A binder for this site on a Streptomyces TauD/TfdA family dioxygenase faces a mixed chemical problem. Exposed nonpolar side chains lie among charged residues and glycine-rich loops. Covering a nonpolar patch releases ordered water, but burying a polar group costs energy unless it finds a new partner. The structures and binding effects described here all come from computation, not experiment.

Target sequence: MPEPPRSTLMLSTARDTEFEAVHDTPQTSPLIGAQLRERGIVTIDHLGSRSAVRVYAHRFMTLWKHPDSDQDRLTTIRDSGSRADRAGQAGFGRGELRPHTERSGIPRPPRLMMLVCLRKADAGGEVLLTDGQAVHEHLSKSAPEALEYMRRPGTAFYGGGGGHASQIFTPLLAGRVSLRFRRDQLGQFSPLIQRFLPVLDEAIAVHQRAFLLKPGQGYIVDNHRFLHARAAFEGPRECVRALGEPRFPMLPGFSTEDRRRVSSSTKLGIGPPSFRPARLAEEAGRRAPASTPQVVAR

Starting binder, an 80-residue miniprotein: MEITFLNFTEEEEDKLEEIWRKIIKAIRKGRESGMPPEEIVEMLLALVIKSGPSPRMRELFMEFIKEFIKMLEKREDEDF

Predicted complex (target, then binder):
């Protein structure tokens, strides 16, 4: 019997997510730093309690005190009702959150963001992650004019933390780039780049990956490289967030250099950090309003 | 029936960039000096008027000012 052809839309639908178990051993720590430097993301499993999350996070980052954090410097992310109606507080609700970076409205956003699920939703609640390096490369090929404007100083103004003038992509030394972005009521853009935001939205959607976290599963991202978002959910979803600075060397920004030059001299056989989450058809029957996880202006 | 801005002329782009930079600079300076938010808003309105933008440009900046006003809710912490 012939097999039915696979749909190309399967990349946008739910897929089983494979998480590598990340145990806290001396051999694991150097690999985590290498993966964060190279790929900007590490997936995590087997962190089933808040205290386990705190201990694990402390190995890789100096924990950042956030205005919404508890005494242990972690933030509980769950639906807490009307708090989500305030600007910058949408992460404490059950509505979707649009792609963004954490704390975009302050001068120095945290370098690392970690999120771990302690209790899954009854429905929805997928995490949505997009590699800003892939978005930058995409735009450099398909819409270089748009990218040029998105790199201009001062073309974005992000509220929260008293407000911060910035740009979506910040050019750095040696062709490296830093990403800072939000597109909710706290994100405002120069008229010169507003017309290109739909092109950015499309690039983000093309590279966005969706996956469901089971209890004990999570991720750590380079917050200056990855965009994160969340689907709307029902039920008692509870996650714990940690923010911080890496305890290992990380160059500012991410590389945009030609892969041909890099791959010819530096390819190593280090175990692959696979980011292959289940994908969802996020456009199917659902509007994706701008929403931000826990960014509180101080 | 969506209305989409077409490309701006080079002259229009220069004007938009000039006005936008002045607005952002005024906000930063006002906040750094402790200027009351309502004074900052008044300064921005005067800045847009004085810059002499076309009606189309004026509409864009007035919309930004409206959104900026919404951002001026009280904040709980000044440690940052």
């Amino acid at each position: 019997m012939p097999e039915p052809p696979r749909s190309t839309l399967m990349l946008s639908t739910a897929r089983d997510t494979e998480f590598e178990a990340v145990h806290d051993t001396p051999q694991t720590s150097p690999l985590i730093g290498a993966q964060l430097r190279e790929r900007g993301i590490v997936t995590i499993d087997h962190l089933g309690s808040r205290s386990a999350v705190r201990v694990y996070a402390h190995r890789f980052m100096t924990l950042w005190k956030h205005p919404d954090s508890d005494q242990d410097r972690l933030t509980t992310i769950r639906d807490s009702g009307s708090r989500a109606d305030r600007a910058g507080q949408a992460g404490f609700g059950r509505g979707e959150l649009r792609p963004h970076t954490e704390r975009s409205g302050i001068p120095r956003p945290p370098r690392l963001m970690m999120l771990v699920c302690l209790r899954k939703a009854d429905a929805g609640g997928e995490v949505l992650l997009t590699d800003g390096q892939a978005v930058h490369e995409h735009l450099s090929k398909s819409a270089p004019e748009a990218l040029e404007y998105m790199r201009r100083p001062g073309t974005a103004f992000y509220g929260g933390g008293g407000g911060h003038a910035s740009q979506i992509f910040t050019p750095l030394l040696a062709g490296r780039v830093s990403l800072r972005f939000r597109r909710d009521q706290l994100g405002q853009f120069s008229p010169l780049i507003q017309r290109f935001l739909p092109v950015l939205d499309e690039a983000i959607a093309v590279h966005q990956r969706a996956f469901l976290l089971k209890p004990g599963q999570g991720y750590i991202v380079d917050n200056h490289r990855f965009l994160h978002a969340r689907a709307a959910f029902e039920g008692p979803r509870e996650c714990v967030r940690a923010l911080g600075e890496p305890r290992f060397p990380m160059l500012p920004g991410f590389s945009t250099e030609d892969r041909r030059r890099v791959s010819s001299s530096t390819k190593l056989g280090i175990g692959p950090p696979s980011f292959r989450p289940a994908r969802l058809a996020e456009e199917a029957g659902r509007r994706a309003p701008a929403s931000t996880p826990q960014v509180v202006a101080r | 029936m969506e209305i989409t801005f077409l490309n701006f002329t080079e002259e229009e782009e220069d004007k938009l960039e000039e006005i936008w930079r002045k607005i952002i600079k005024a906000i930063r300076k006002g906040r750094e000096s402790g200027m009351p938010p309502e004074e900052i808003v008044e300064m921005l309105l005067a800045l847009v008027i004085k810059s002499g933008p076309s009606p189309r440009m004026r509409e864009l900046f007035m919309e930004f000012i409206k959104e900026f006003i919404k951002m001026l809710e009280k904040r709980e912490d000044e440690d940052f």

The binder meets the target mainly through helices 1 and 3. Each variant is made from, and compared with, the best design so far, called the parent. Substitutions always refer to the binder.

## Variant 1: L60F

Binder L60, in helix 3, rests against target P191. Here's my read on L60F: probably no real difference in predicted affinity.

The phenylalanine keeps P191 and reaches target Q194, but the pose shifts. Binder E17 gains hydrogen bonds while binder E13 and L16 lose contact with target L192, so gains and losses may cancel. The parent stays.

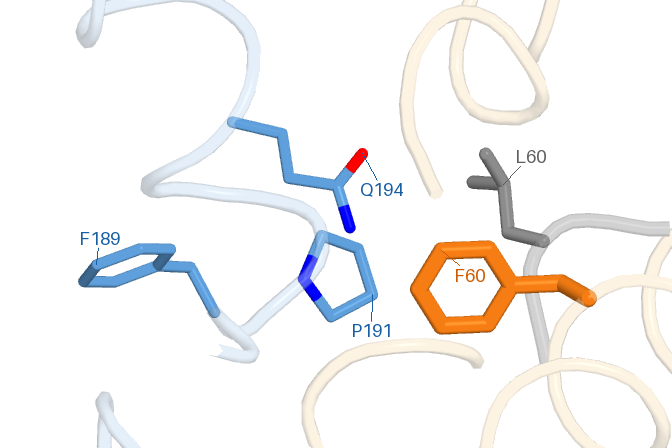
L60F beside target F189, P191 and Q194, with the old side chain gray, the new one orange and target residues blue. Only one of the repeated predictions is pictured each time, with dashes for its possible hydrogen bonds; a bond that most other predictions lack is treated as absent in the text.

## Variant 2: E17R and D79Y

Binder E17, in helix 1, forms a salt bridge with target R152 and touches L192. D79, in the binder's C-terminal tail, has no steady partner. The predicted outcome is a large loss of binding.

The variant cannot be placed reliably on the target and is dropped. An arginine facing R152 would turn attraction into repulsion, a plausible cause, though D79Y may contribute.

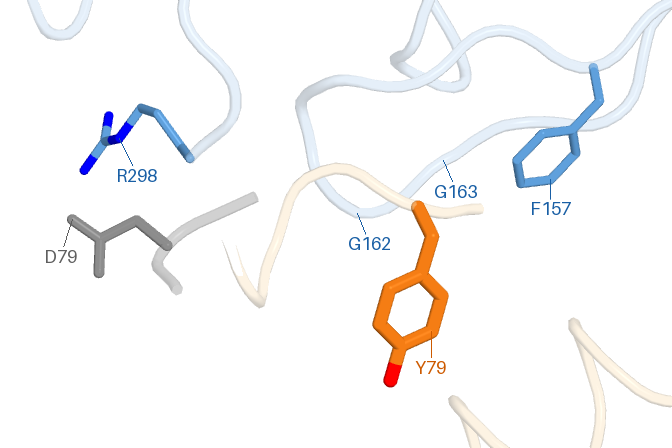
D79Y, with the variant laid onto the parent's pose, and target F157, G162, G163 and R298.

## Variant 3: F8W and E13F

Binder F8, in the N-terminal loop, lies against target R195. Binder E13, in helix 1, forms a salt bridge with that arginine, hydrogen-bonds to Y149 and touches L192. Set against the parent, this variant's modelled binding is far worse.

Again no trustworthy pose emerges, and the parent stays. Phenylalanine cannot replace the carboxylate's polar bonds, and tryptophan may crowd R195, but the two effects cannot be separated.

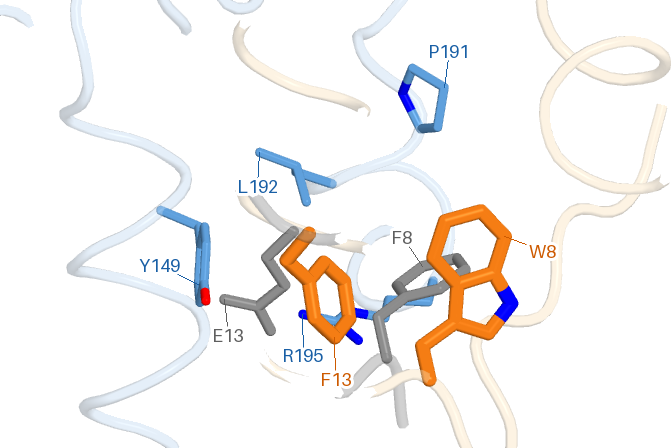
E13F and F8W, laid onto the parent's pose, with target Y149, P191, L192 and R195.

## Variant 4: F80E

The binder's last residue, F80, makes no steady contact with the target. F80E probably leaves the computed affinity much as it was.

The glutamate finds no lasting partner either, although the pose shifts and binder E76 meets target G161. An unengaged terminus presumably tolerates either chemistry. The substitution is not kept.

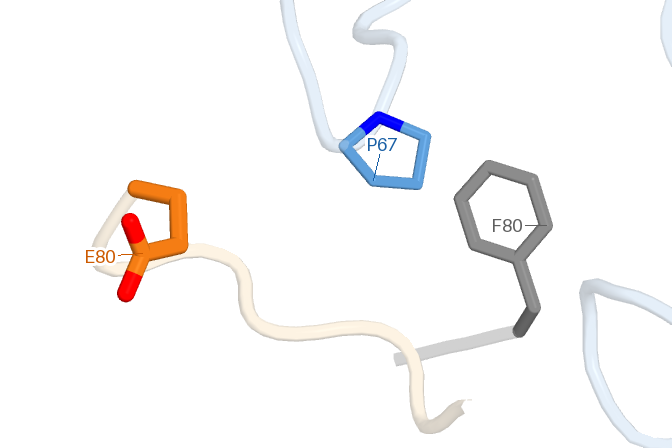
F80E and target P67, with the old binder laid onto the new pose.

## Variant 5: E78Q

Binder E78 is another tail residue without a regular partner. The expected outcome of E78Q is no real change in binding.

The glutamine touches target P67. Elsewhere, the backbone of binder L6 bonds to target R195, and binder K74 reaches target A87 and Q185. These peripheral contacts apparently add little, and the parent stays.

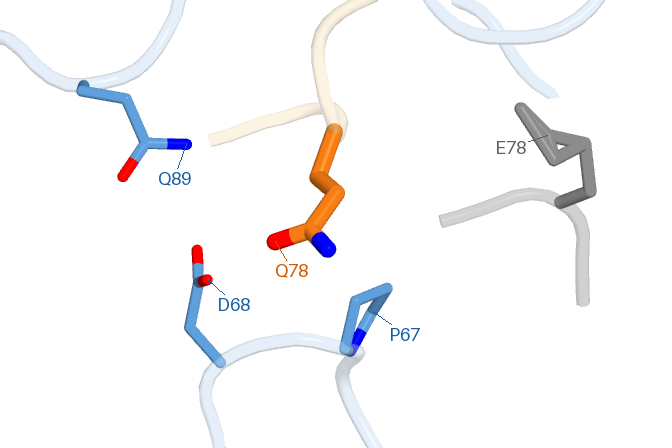
E78Q near target P67, D68 and Q89, with the old binder laid onto the new pose.

## Variant 6: F5G and L16I

Binder F5, in the N-terminal loop, has no consistent contact, while L16, in helix 1, covers target P191 and L192. Compared with the parent, the variant is predicted to bind better.

G5 remains unengaged, and I16 keeps both partners. In the tail, K74 meets target A87 and hydrogen-bonds to Q185, and E78 touches target G88. Isoleucine may fit the nonpolar patch more closely, or glycine may free the loop, but the contacts do not settle which. Both substitutions enter the new parent.

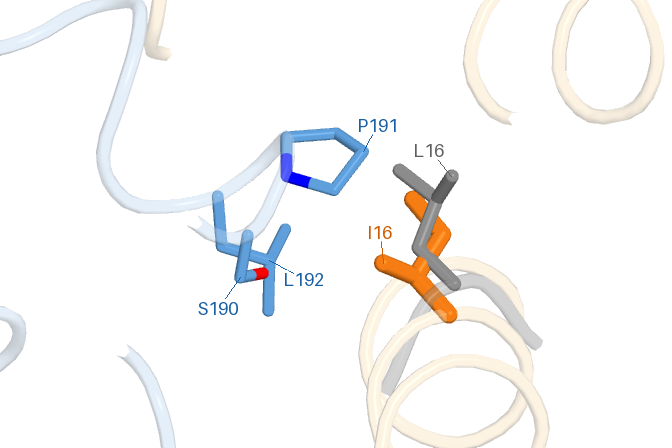
L16I beside target S190, P191 and L192.

## Variant 7: L6I and R75F

Binder L6 only grazes target R195, and R75, in the binder's tail, forms a salt bridge with target D68. My read on this pair is that predicted affinity is about the same.

I6 bonds to R195 through its backbone, while F75 brushes target G159, G160 and G161. The pose shifts, and binder D79 leaves target H66. The lost salt bridge may be too exposed to matter much, or its loss may be offset. Neither substitution is kept.

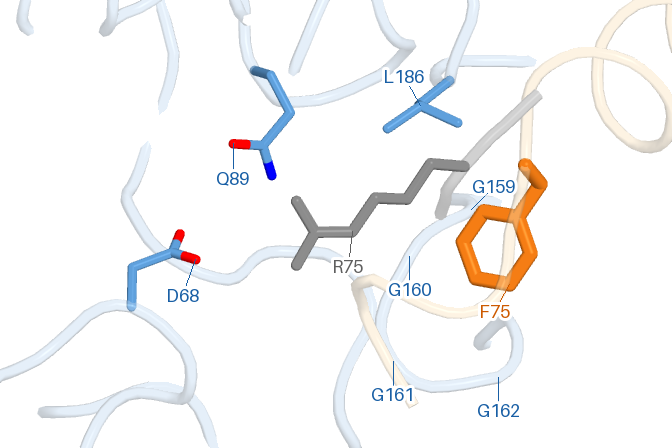
R75F with target D68, Q89, G159 to G162 and L186.

## Variant 8: F8V and E78D

Binder F8 lies against target R195. Binder E78 now touches target G88 and Q89, close to the like charge of D68. The computed outcome is a loss of binding.

V8 hardly reaches R195, and D78 makes only glancing contacts. The pose shifts, and D79 trades target H66 for a salt bridge with R182. An aromatic face suits arginine's flat guanidinium group, so losing it may hurt, though E78D could share the responsibility. The parent stays.

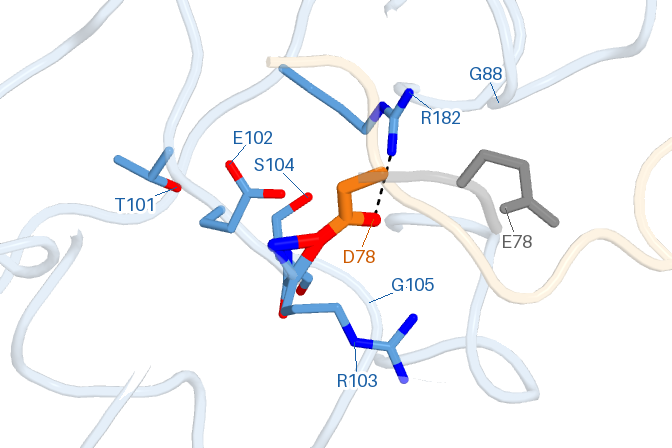
E78D with target G88, T101 to G105 and R182.

## Variant 9: I16M and E67Q

Binder I16 covers target P191 and L192, and E67, in helix 3, leans on target Q188. Measured against the parent's prediction, this variant's modelled binding is worse.

M16 keeps L192 but loses P191, while Q67 still touches Q188. The pose shifts, and binder K74 and E78 lose contacts. Flexible methionine may cover the patch less well than a branched side chain, but neither substitution is tested alone. Both are dropped.

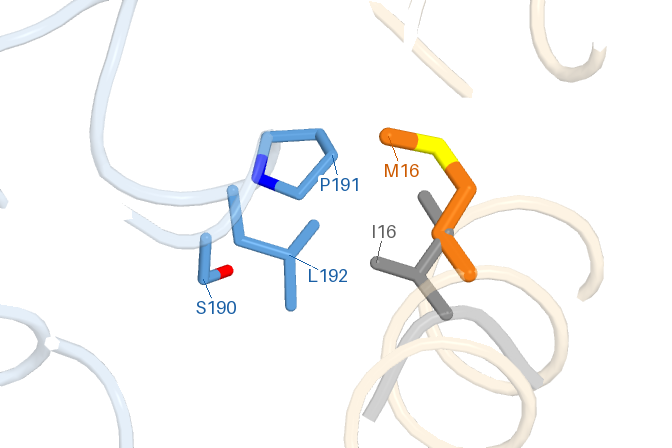
I16M beside target S190, P191 and L192.

## Variant 10: F61L and D79E

Binder F61, in helix 3, touches target P191. In this parent, binder D79 has a polar network that includes a hydrogen bond to target H66, a salt bridge with R103 and a backbone bond to R241. Here the prediction is a probable loss in affinity.

L61 still touches P191, but E79 leaves the network and merely skims target P67, D68, G88 and Q89. The longer acid may fit poorly, or leucine may cover the proline less well than a ring does. The parent stays.

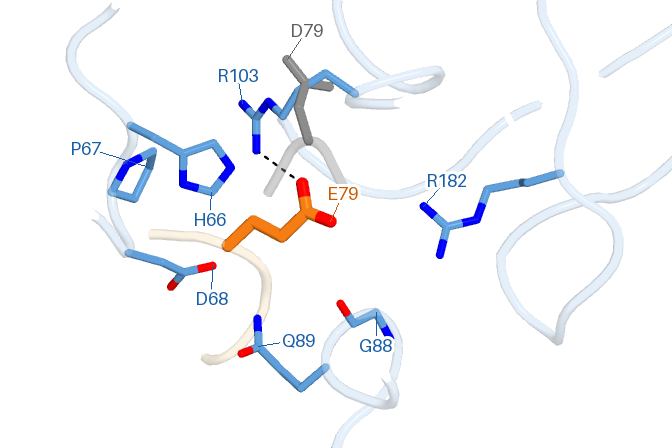
D79E with target H66, P67, D68, G88, Q89, R103 and R182, the old binder laid onto the new pose.

## Variant 11: E67G

Binder E67 sits against target Q188. The predicted outcome of E67G is a gain in binding.

Glycine retains only a faint contact with Q188. Binder D79 exchanges target H66 for a salt bridge with R182, and K74 loses its bond to target Q185. Similar tail changes appear in variant 8, so they are an unconvincing explanation. Removing a long side chain may instead relieve crowding at Q188, which glutamine would not do. G67 is carried forward.

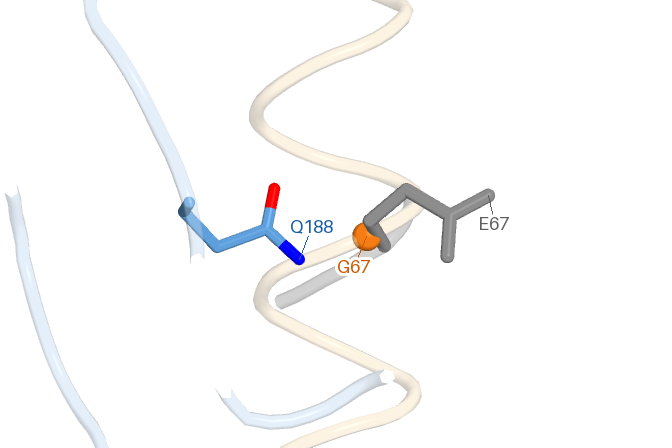
E67G beside target Q188.

## Variant 12: E13R

Binder E13 hydrogen-bonds to target Y149, pairs with R195 and touches L192, though it also lies near the acidic E145. Relative to the parent, E13R is expected to bind worse.

Arginine still touches Y149 and L192, but both the hydrogen bond and the salt bridge are gone. Those bonds seem to outweigh any repulsion from E145, a reading that also fits the phenylalanine in variant 3. E13 stays.

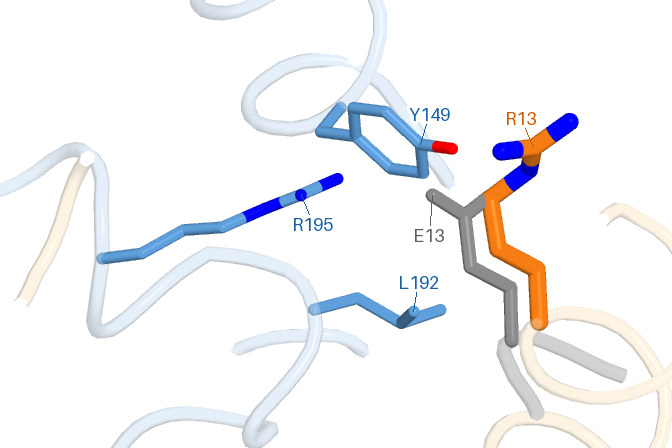
E13R with target Y149, L192 and R195.

## Variant 13: F80E

In the current parent, binder F80 nestles among target I77, Q89, G91, F92 and R241, and its backbone bonds to H100 and E102. My read on F80E in this setting is probably no real difference in computed affinity.

The glutamate forms salt bridges with target R230 and R237, touches I77 and L115, and bonds to H228 through its backbone. Such different contacts with so little effect suggest that the terminus has no strongly preferred seat. The parent stays.

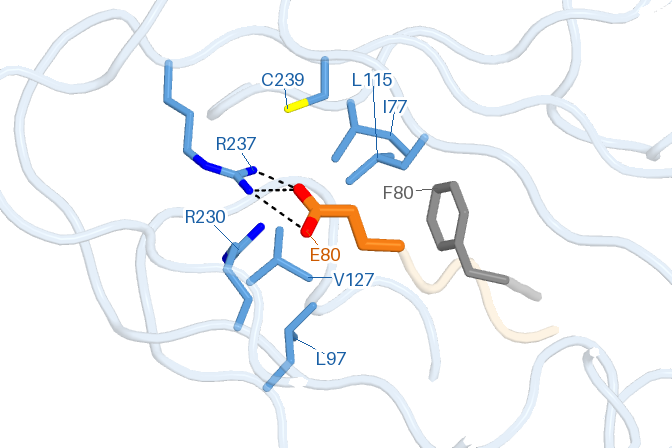
F80E with target I77, L97, L115, V127, R230, R237 and C239, the old binder laid onto the new pose.

## Variant 14: F64V

Binder F64, in helix 3, presses against target Q188. The modelled outcome of F64V is a large gain in binding.

Valine contacts target P191 instead. Binder W20 gains target A156 and F157, and E13 adds a salt bridge with target R152, while M71 leaves Q188 and D79 leaves R182. The ring may have been a wedge whose removal lets helix 1 settle onto the target. V64 is kept.

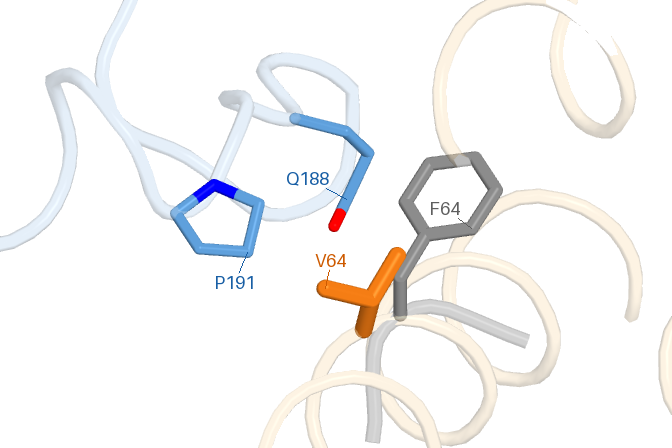
F64V with target Q188 and P191.

## What this target wants

The best design carries F5G, L16I, F64V and E67G. It is predicted to bind far better than the starting binder, with a confidently modelled interface.

Final sequence: MEITGLNFTEEEEDKIEEIWRKIIKAIRKGRESGMPPEEIVEMLLALVIKSGPSPRMRELFMEVIKGFIKMLEKREDEDF

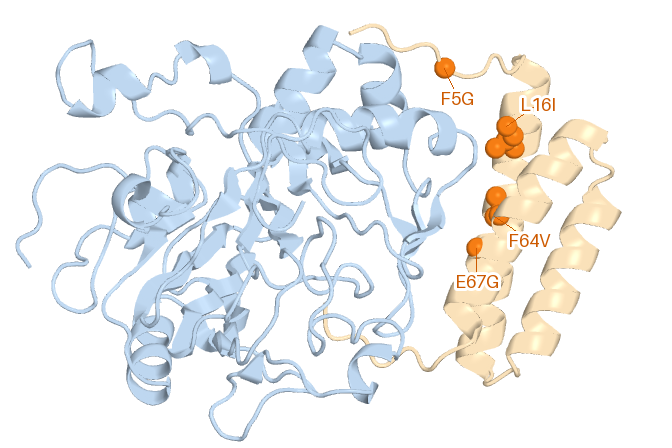
The final complex, with the target pale blue, the binder pale orange and the side chains that differ from the start as orange spheres.

The predictions favor nonpolar cover over two patches. Binder I16, L60, F61 and V64 surround target P191, while W20, I24, I27, F68 and M71 gather around target F157. W20 also hydrogen-bonds to the backbone of target G154, and binder R28 and R31 bond to the backbone of target G163 and G162. Many of these positions were never varied, so their role is inferred from the structure.

Beside this core, the models favor acids at binder positions 13 and 17, facing target R152 and R195, with phenylalanine at 8 against R195. The evidence is clearest for E13, the only one of these changed alone. Near target Q188 they favor small side chains, valine at 64 and glycine at 67.

The predictions argue against positive charges facing the target's arginines and against bulk beside Q188. They also give little reason to chase contacts in the binder's tail, whose partners change readily and where single substitutions make no real difference to computed binding.